The surface this binder covers is a patch of aromatic and other hydrophobic side chains, with lysines close by, set largely in loops and a stretch of helix. It belongs to a restriction endonuclease fold toxin 5 domain-containing protein from Morganellaceae.

The target sequence, possibly a single domain, is: MDTNFDGWKPAQCLFLEAKAKYDQFFKDGEPNDFYKNIKLKGKRSGYDSMINQARRQNLVCETLDNIPKSHWHFLEPISYEYFLTAFSMFPNITVFNTKL

Our starting minibinder, 82 residues long, is: QNIVRLKSLQAIRILENSDSDEKIEEAGKLALEYAEKYRDKADYIAEWAEMVEEARKNGSKKQKKEVFRMFWKSLLSYVESQ

Folding the sequences together gives this model.
């Protein structure tokens, strides 16, 4: 009997990100000035670093034939809705609104 | 942690009611100390540690007041949720 032989495996999640309380970095649905425009260590804002992290994770997944995925869990709704859209160009990123 | 709550409330009141460079710097120095102490508790606190540090080094008075005040509000919310 092969009913307990599971040919399905969970999605290959290479990256797991949990971002609680990120709505505080937004104003009127957009990243606020200090999150978006203050360059940290002379390079990237917090916002740009967030985008770059997703970009790099997606690139890693792409170099592995798009088999592994990256899951991003945002607790609060404004940051969830924003990054759902902002990461839409990254095919290996899935964004969740995790309420806990 | 009642001590952290009281310091947060005090810092917020100072930042809302004073334009003194000395008081703003004192609130910012303490903000960095607490952001570093709590940075491993949550990713958003680590974000604050970086932004507070940068605002202390290179921020305008307005940026310092806003960043430091918003940090203290965030930390207050954190300790009240524990």
């Amino acid at each position: 009997m092969d009913t307990n032989f599971d040919g399905w495996k969970p999605a290959q999640c290479l990256f797991l990100e949990a971002k609680a309380k990120y709505d505080q970095f937004f104003k009127d649905g957009e990243p606020n000035d200090f999150y978006k425009n203050i360059k940290l260590k002379g390079k990237r804002s917090g916002y740009d670093s967030m985008i770059n992290q997703a970009r790099r994770q997606n690139l890693v997944c792409e170099t592995l034939d798009n088999i592994p995925k990256s899951h991003w869990h945002f607790l609060e709704p404004i940051s969830y809705e924003y990054f759902l859209t902002a990461f839409s160009m990254f095919p290996n990123i899935t964004v969740f609104n995790t309420k806990l | 942690q009642n001590i952290v709550r009281l310091k947060s409330l005090q810092a917020i009141r100072i930042l809302e009611n004073s334009d003194s460079d000395e008081k703003i710097e004192e609130a910012g120095k303490l903000a960095l100390e607490y952001a570093e102490k709590y940075r491993d508790k949550a990713d958003y606190i680590a974000e604050w540690a970086e932004m507070v540090e940068e605002a202390r080094k290179n921020g305008s008075k307005k940026q310092k007041k806003e960043v430091f005040r918003m940090f203290w509000k965030s930390l207050l919310s954190y300790v009240e949720s524990q």

The binder meets the target with its third and fourth helices. Each trial edits the best binder so far, which we call the parent. Structures and outcomes alike are computed rather than measured, with each edit's effect judged from a predicted interface.

We begin with threonine in place of Ser60, a loop residue without steady target contact, and glutamate in place of Ser81, which grazes target Lys21 from helix 4. Predicted affinity is higher, and both edits carry forward. Thr60 stays uninvolved, while Glu81 forms a salt bridge with that lysine, a plausible but unisolated cause.

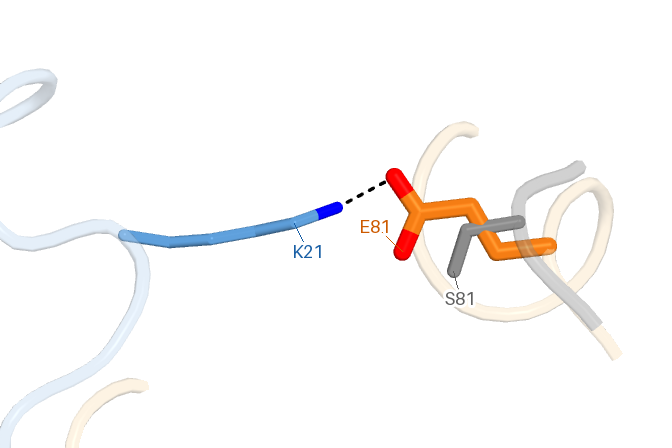
Glutamate (orange) in place of Ser81 (gray), with target Lys21 (blue). Dashes in these pictures mark polar contacts in a single prediction; some don't hold up in repeat predictions, and the text doesn't count them.

Next come aspartate in place of Tyr44 and glutamine in place of Glu66. The tyrosine, on helix 3, lies against target Lys21, Tyr22 and Phe25; the glutamate, on helix 4, against target Phe34. The modelled interface deteriorates sharply, leaving no reliable placement. Losing the ring's broad surface may be responsible.

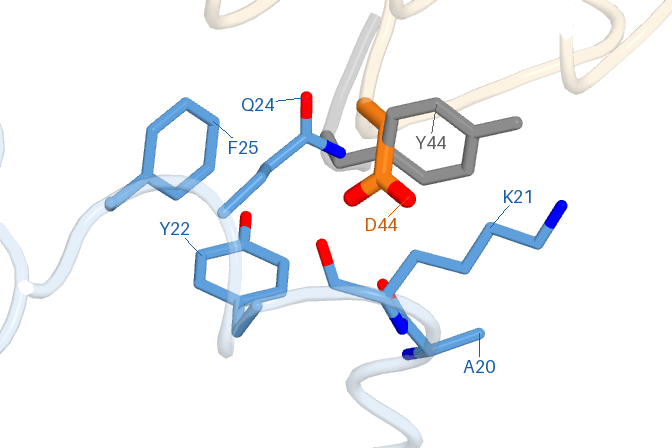
Aspartate in place of Tyr44, overlaid near target Lys21, Tyr22 and Phe25.

Now take tryptophan in place of Gln63, which brushes target Asp33 and Ile38 from helix 4, and serine in place of Glu81, the partner of target Lys21. Predicted affinity is far lower, and the docking is uncertain. Added bulk, lost charge or both could explain it.

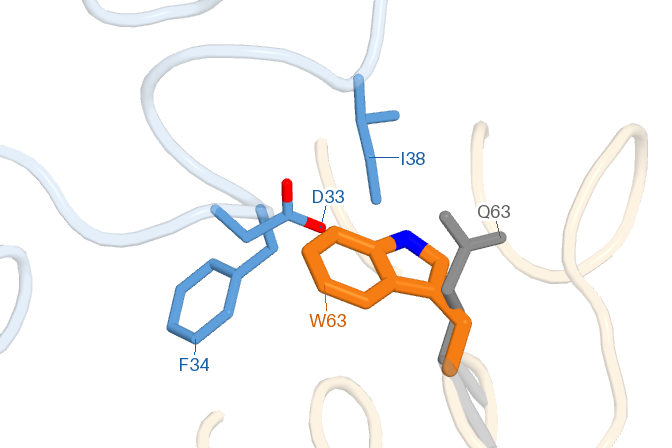
Tryptophan in place of Gln63, overlaid near target Asp33, Phe34 and Ile38.

The fourth trial puts leucine in place of that same Gln63 and tyrosine in place of Asp43. This helix 3 aspartate bridges to target Lys19, rests on target Tyr22 with a backbone hydrogen bond, and sits near the like-charged target Glu17. The pair is predicted to diminish binding greatly. No dependable arrangement emerges, perhaps because tyrosine cannot supply the salt bridge.

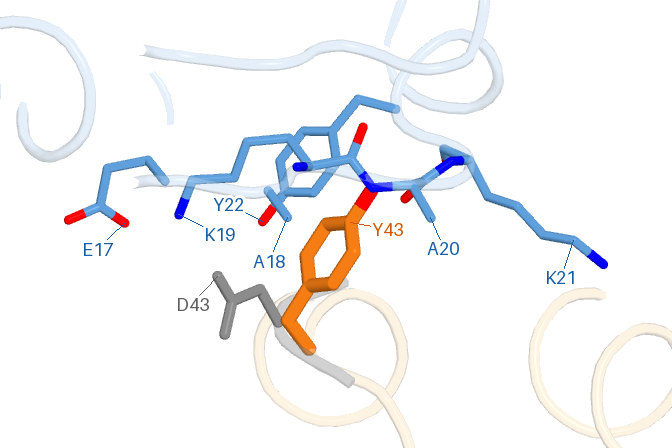
Tyrosine in place of Asp43, overlaid near target Glu17, Lys19 and Tyr22.

What about threonine alone in place of Asp43, the partner of target Lys19? Predicted affinity is lower. Thr43 only skims target Tyr22, and binder Ser77 loses its hydrogen bond to target Lys21. The aspartate's attractions apparently outweigh any repulsion from target Glu17.

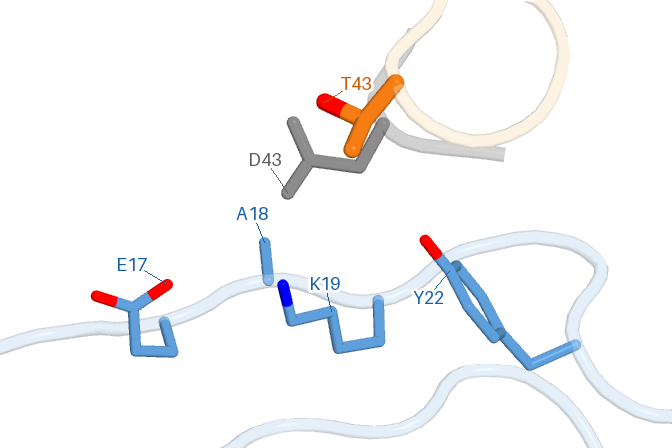
Threonine in place of Asp43, with target Glu17, Lys19 and Tyr22.

Another single edit puts methionine in place of Tyr44, the ring against target Lys21, Tyr22 and Phe25. The modelled interface deteriorates severely, and the binder's position becomes unclear. Hydrophobicity alone seems insufficient here: a flexible chain probably cannot match a flat ring's fit.

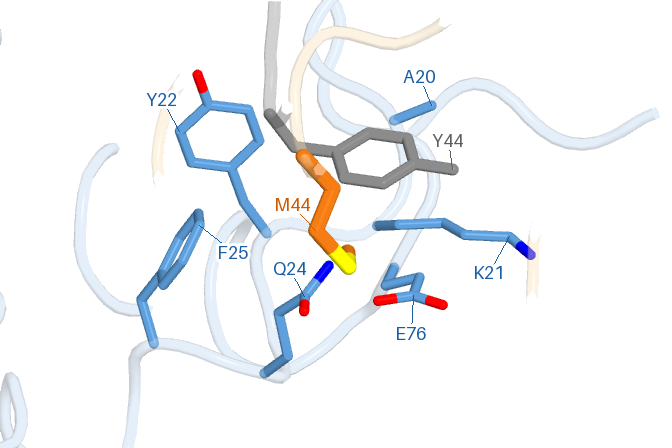
Methionine in place of Tyr44, overlaid near target Lys21, Tyr22 and Phe25.

Then we have glutamine in place of Tyr44 and arginine in place of Glu47, one turn along. Both original residues touch target Tyr22 and Phe25, and the glutamate hydrogen-bonds to the former. Predicted affinity is much lower. The binder docks differently, with Gln44 disengaged and Arg47 on target Ala18, suggesting that the aromatic patch no longer holds it.

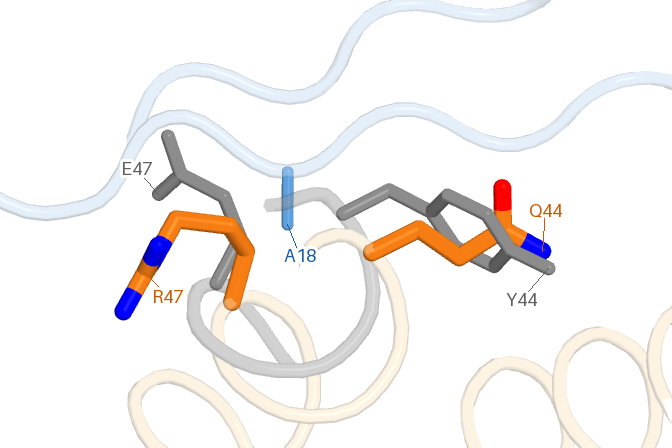
Glutamine and arginine in place of Tyr44 and Glu47, overlaid near target Ala18.

The eighth trial combines lysine in place of Glu47 with arginine in place of Glu54, which lies along target Ile38, Lys39 and Leu40. This is predicted to diminish binding heavily, and no clear complex results. Positive charges may be unwelcome among so many target lysines.

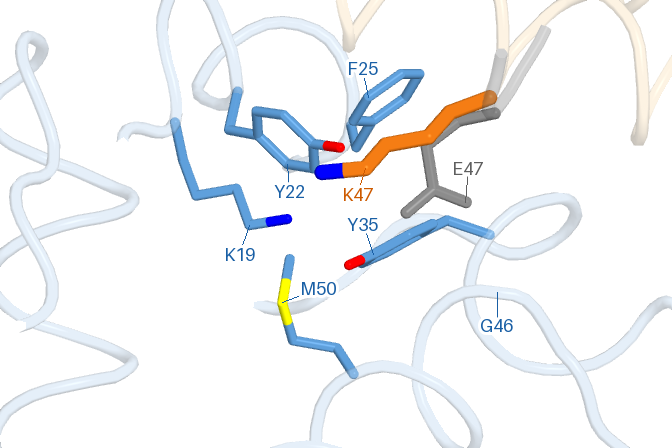
Lysine in place of Glu47, overlaid near target Lys19, Tyr22 and Phe25.

Consider tyrosine in place of Trp48 and isoleucine in place of Met70. Both original residues contact target Phe34; the tryptophan also meets target Phe25 and hydrogen-bonds to target Gln24. The modelled interface deteriorates badly, with the placement unresolved. A smaller ring and a branched chain may fit this patch poorly.

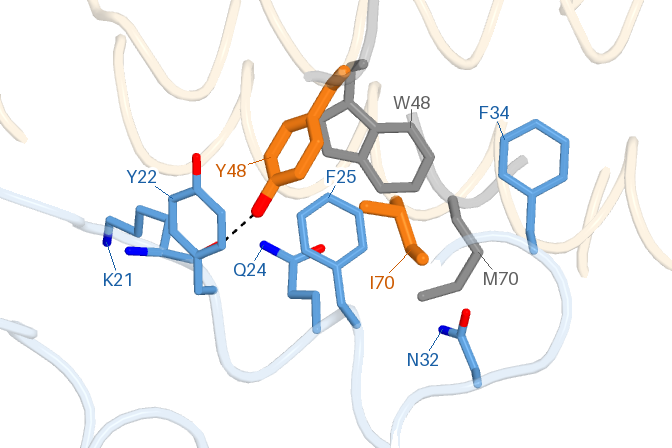
Tyrosine and isoleucine in place of Trp48 and Met70, with target Gln24, Phe25 and Phe34.

Next is leucine in place of Glu50, which touches target Leu40 and pairs with target Lys41, plus phenylalanine in place of the lightly engaged Gln63. Predicted affinity is far lower. The binder relocates, Leu50 meeting target Ala20 and Phe63 meeting target Thr98, Lys99 and Leu100. The added hydrophobic surface may encourage a competing arrangement.

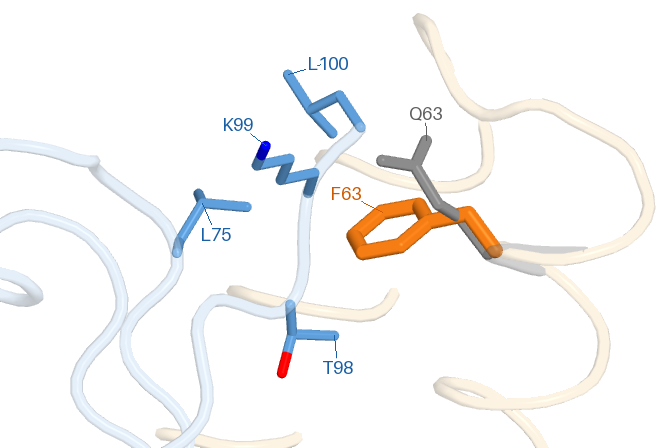
Phenylalanine in place of Gln63, overlaid near target Thr98, Lys99 and Leu100.

On helix 4, we get isoleucine in place of Glu66, beside target Phe34, and tyrosine in place of Ser74, which hydrogen-bonds to target Gln24. The modelled interface deteriorates steeply. Without a trustworthy structure, crowding by the tyrosine is only a guess.

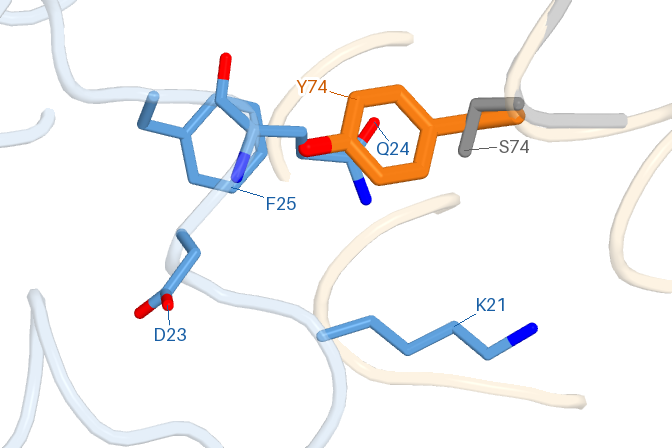
Tyrosine in place of Ser74, overlaid near target Lys21 and Gln24.

The twelfth trial has leucine in place of Tyr44, on the aromatic patch, and glutamine in place of Ser77, hydrogen-bonded to target Lys21. Predicted affinity is much lower, and the docking is unsettled. That fits a need for the ring, though the glutamine could contribute.

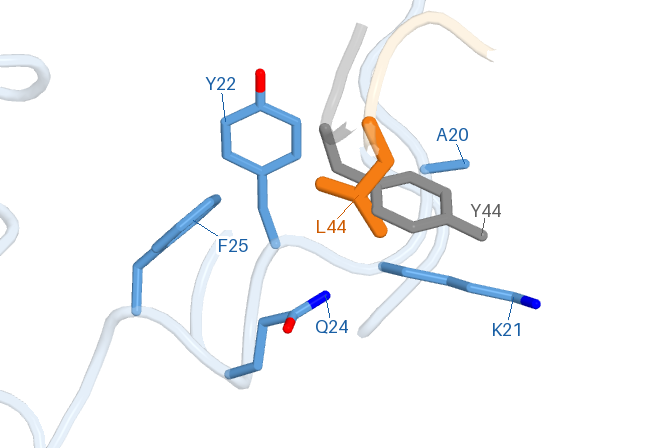
Leucine in place of Tyr44, with target Lys21, Tyr22 and Phe25.

Now come aspartate in place of Glu50, which contacts target Leu40 and Lys41, and glutamate in place of Ser77, beside target Lys21. The modelled interface improves, and this becomes the parent. Asp50 keeps the leucine contact but loses the salt bridge, while Glu77 gains one with target Lys21. That exchange may be favorable, although neither edit is tested alone.

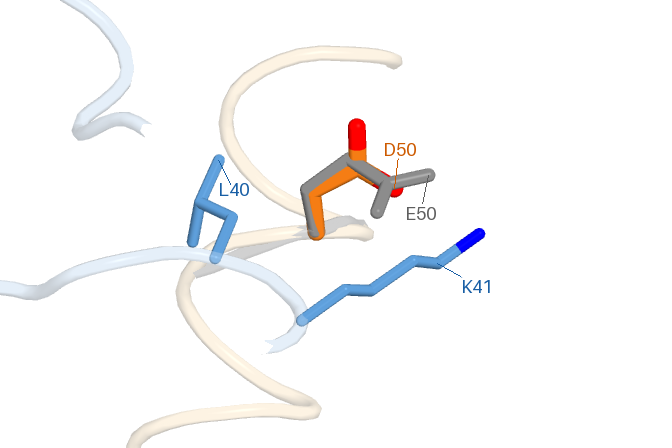
Aspartate in place of Glu50, with target Leu40 and Lys41.

From there, take methionine in place of Tyr44 and aspartate in place of Glu47, both facing target Tyr22 and Phe25. Together they are predicted to diminish binding drastically, with no convincing placement. The methionine was already costly alone, so we learn little about the aspartate.

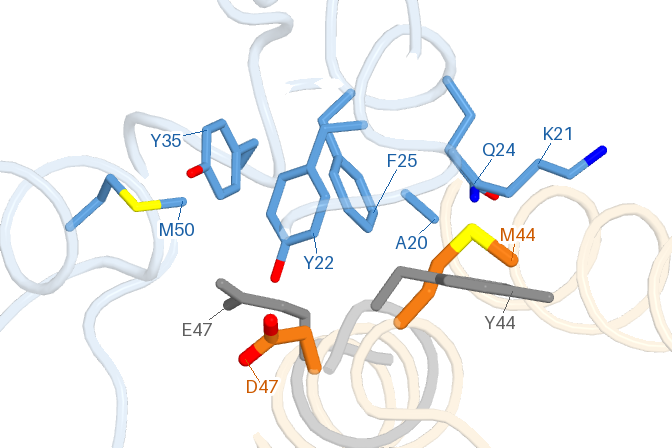
Methionine and aspartate in place of Tyr44 and Glu47, overlaid near target Tyr22 and Phe25.

How about arginine in place of Gln63, which now just brushes target Ile38? Predicted affinity is far lower, and the complex is poorly defined. So light a contact does not explain so large an effect.

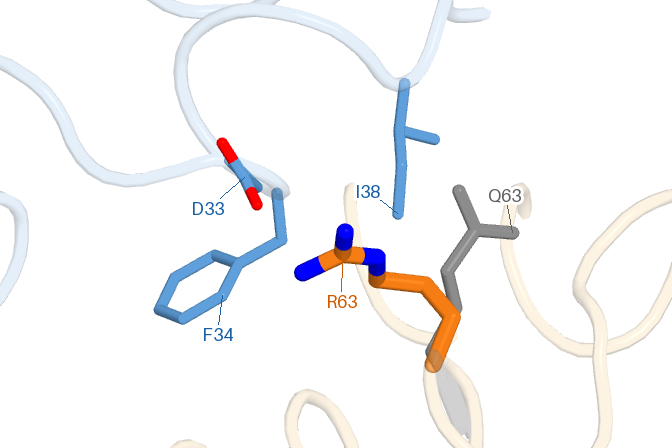
Arginine in place of Gln63, overlaid near target Asp33, Phe34 and Ile38.

The sixteenth trial puts leucine in place of Glu47, which lies against target Tyr22 and Phe25 and hydrogen-bonds to the tyrosine. This is predicted to boost binding, and the edit is kept. Leu47 gives up that bond and nestles against target Phe25 and Tyr35. A nonpolar side chain probably suits these rings better than a charge that must shed water.

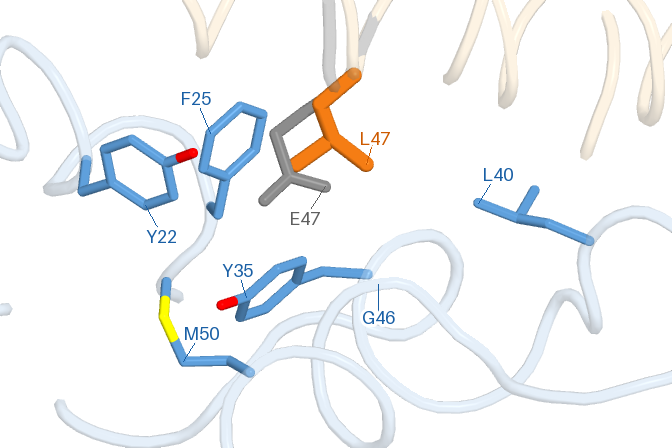
Leucine in place of Glu47, with target Tyr22, Phe25 and Tyr35.

Then come methionine in place of Leu47, against those same rings, and alanine in place of Glu77, paired with target Lys21. The modelled interface deteriorates greatly. Met47 retains the leucine's partners and adds target Tyr22 and Gly46, while Ala77 makes no lasting contact. The missing salt bridge is the likelier cause, but the edits cannot be separated.

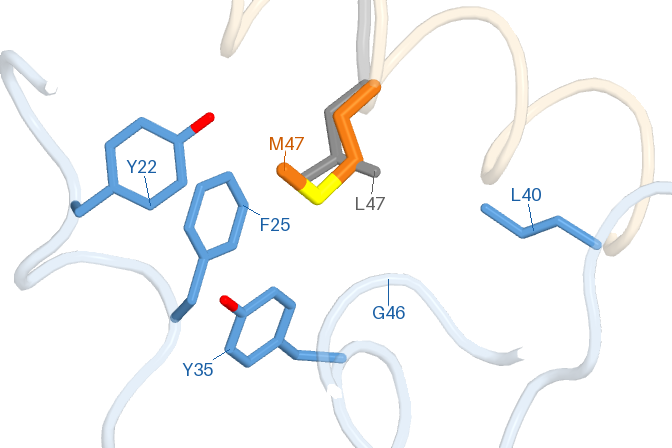
Methionine in place of Leu47, with target Tyr22, Phe25, Tyr35 and Gly46.

We turn to leucine in place of Asp50 and lysine in place of Met51. Both original residues touch target Leu40, and the methionine also reaches target Phe25 and Phe34. Predicted affinity is far lower, with no reliable docking. Burying a charge among hydrophobic groups is a plausible cost.

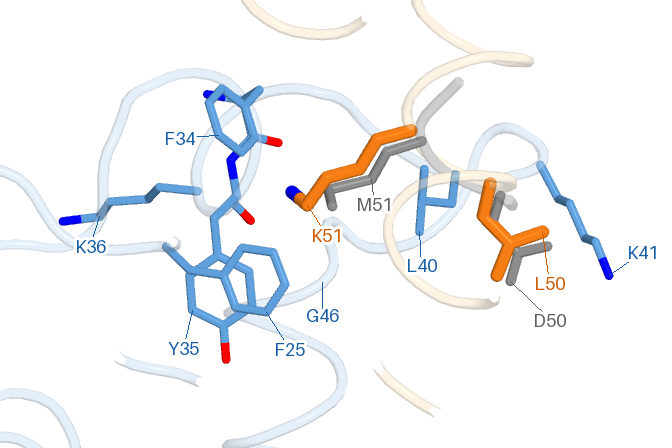
Leucine and lysine in place of Asp50 and Met51, overlaid near target Phe25, Phe34 and Leu40.

The best design is therefore that of the sixteenth trial, carrying Leu47, Asp50, Thr60, Glu77 and Glu81. Its interface is confidently modelled, and its predicted affinity is far higher than at the start.

Its sequence is: QNIVRLKSLQAIRILENSDSDEKIEEAGKLALEYAEKYRDKADYIALWADMVEEARKNGTKKQKKEVFRMFWKSLLEYVEEQ

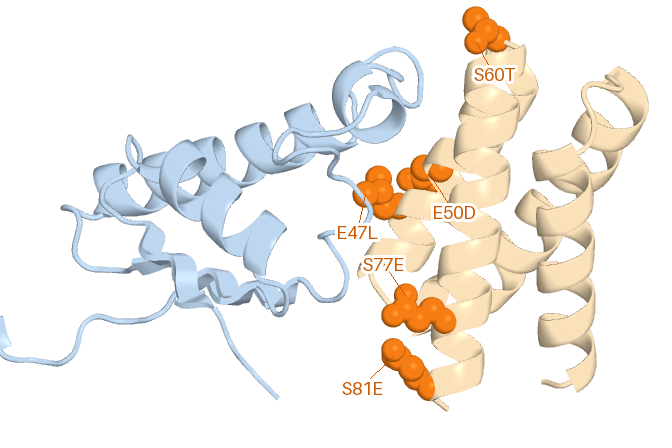
The final complex, with the target pale blue, the binder pale orange and side chains changed from the start as orange spheres.

So what does this target want? The predictions favor a hydrophobic center on binder helix 3, with Tyr44, Leu47, Trp48 and Met51 covering target Tyr22, Phe25, Phe34 and Tyr35. Single edits support the ring at 44 and leucine at 47; the evidence for 48 and 51 comes from paired edits.

Around that center, they favor binder acids facing target lysines: Asp43 for Lys19, and Glu77 and Glu81 for Lys21. The best design also keeps a small, polar Ser74 by target Gln24, Glu66, Val67 and Met70 around target Phe34, and Asp50 and Glu54 along target Leu40. The predictions argue against removing the ring at 44, neutralizing the acids that pair with target Lys19 and Lys21, adding positive charge to this face, or giving position 63 a bulky or hydrophobic side chain.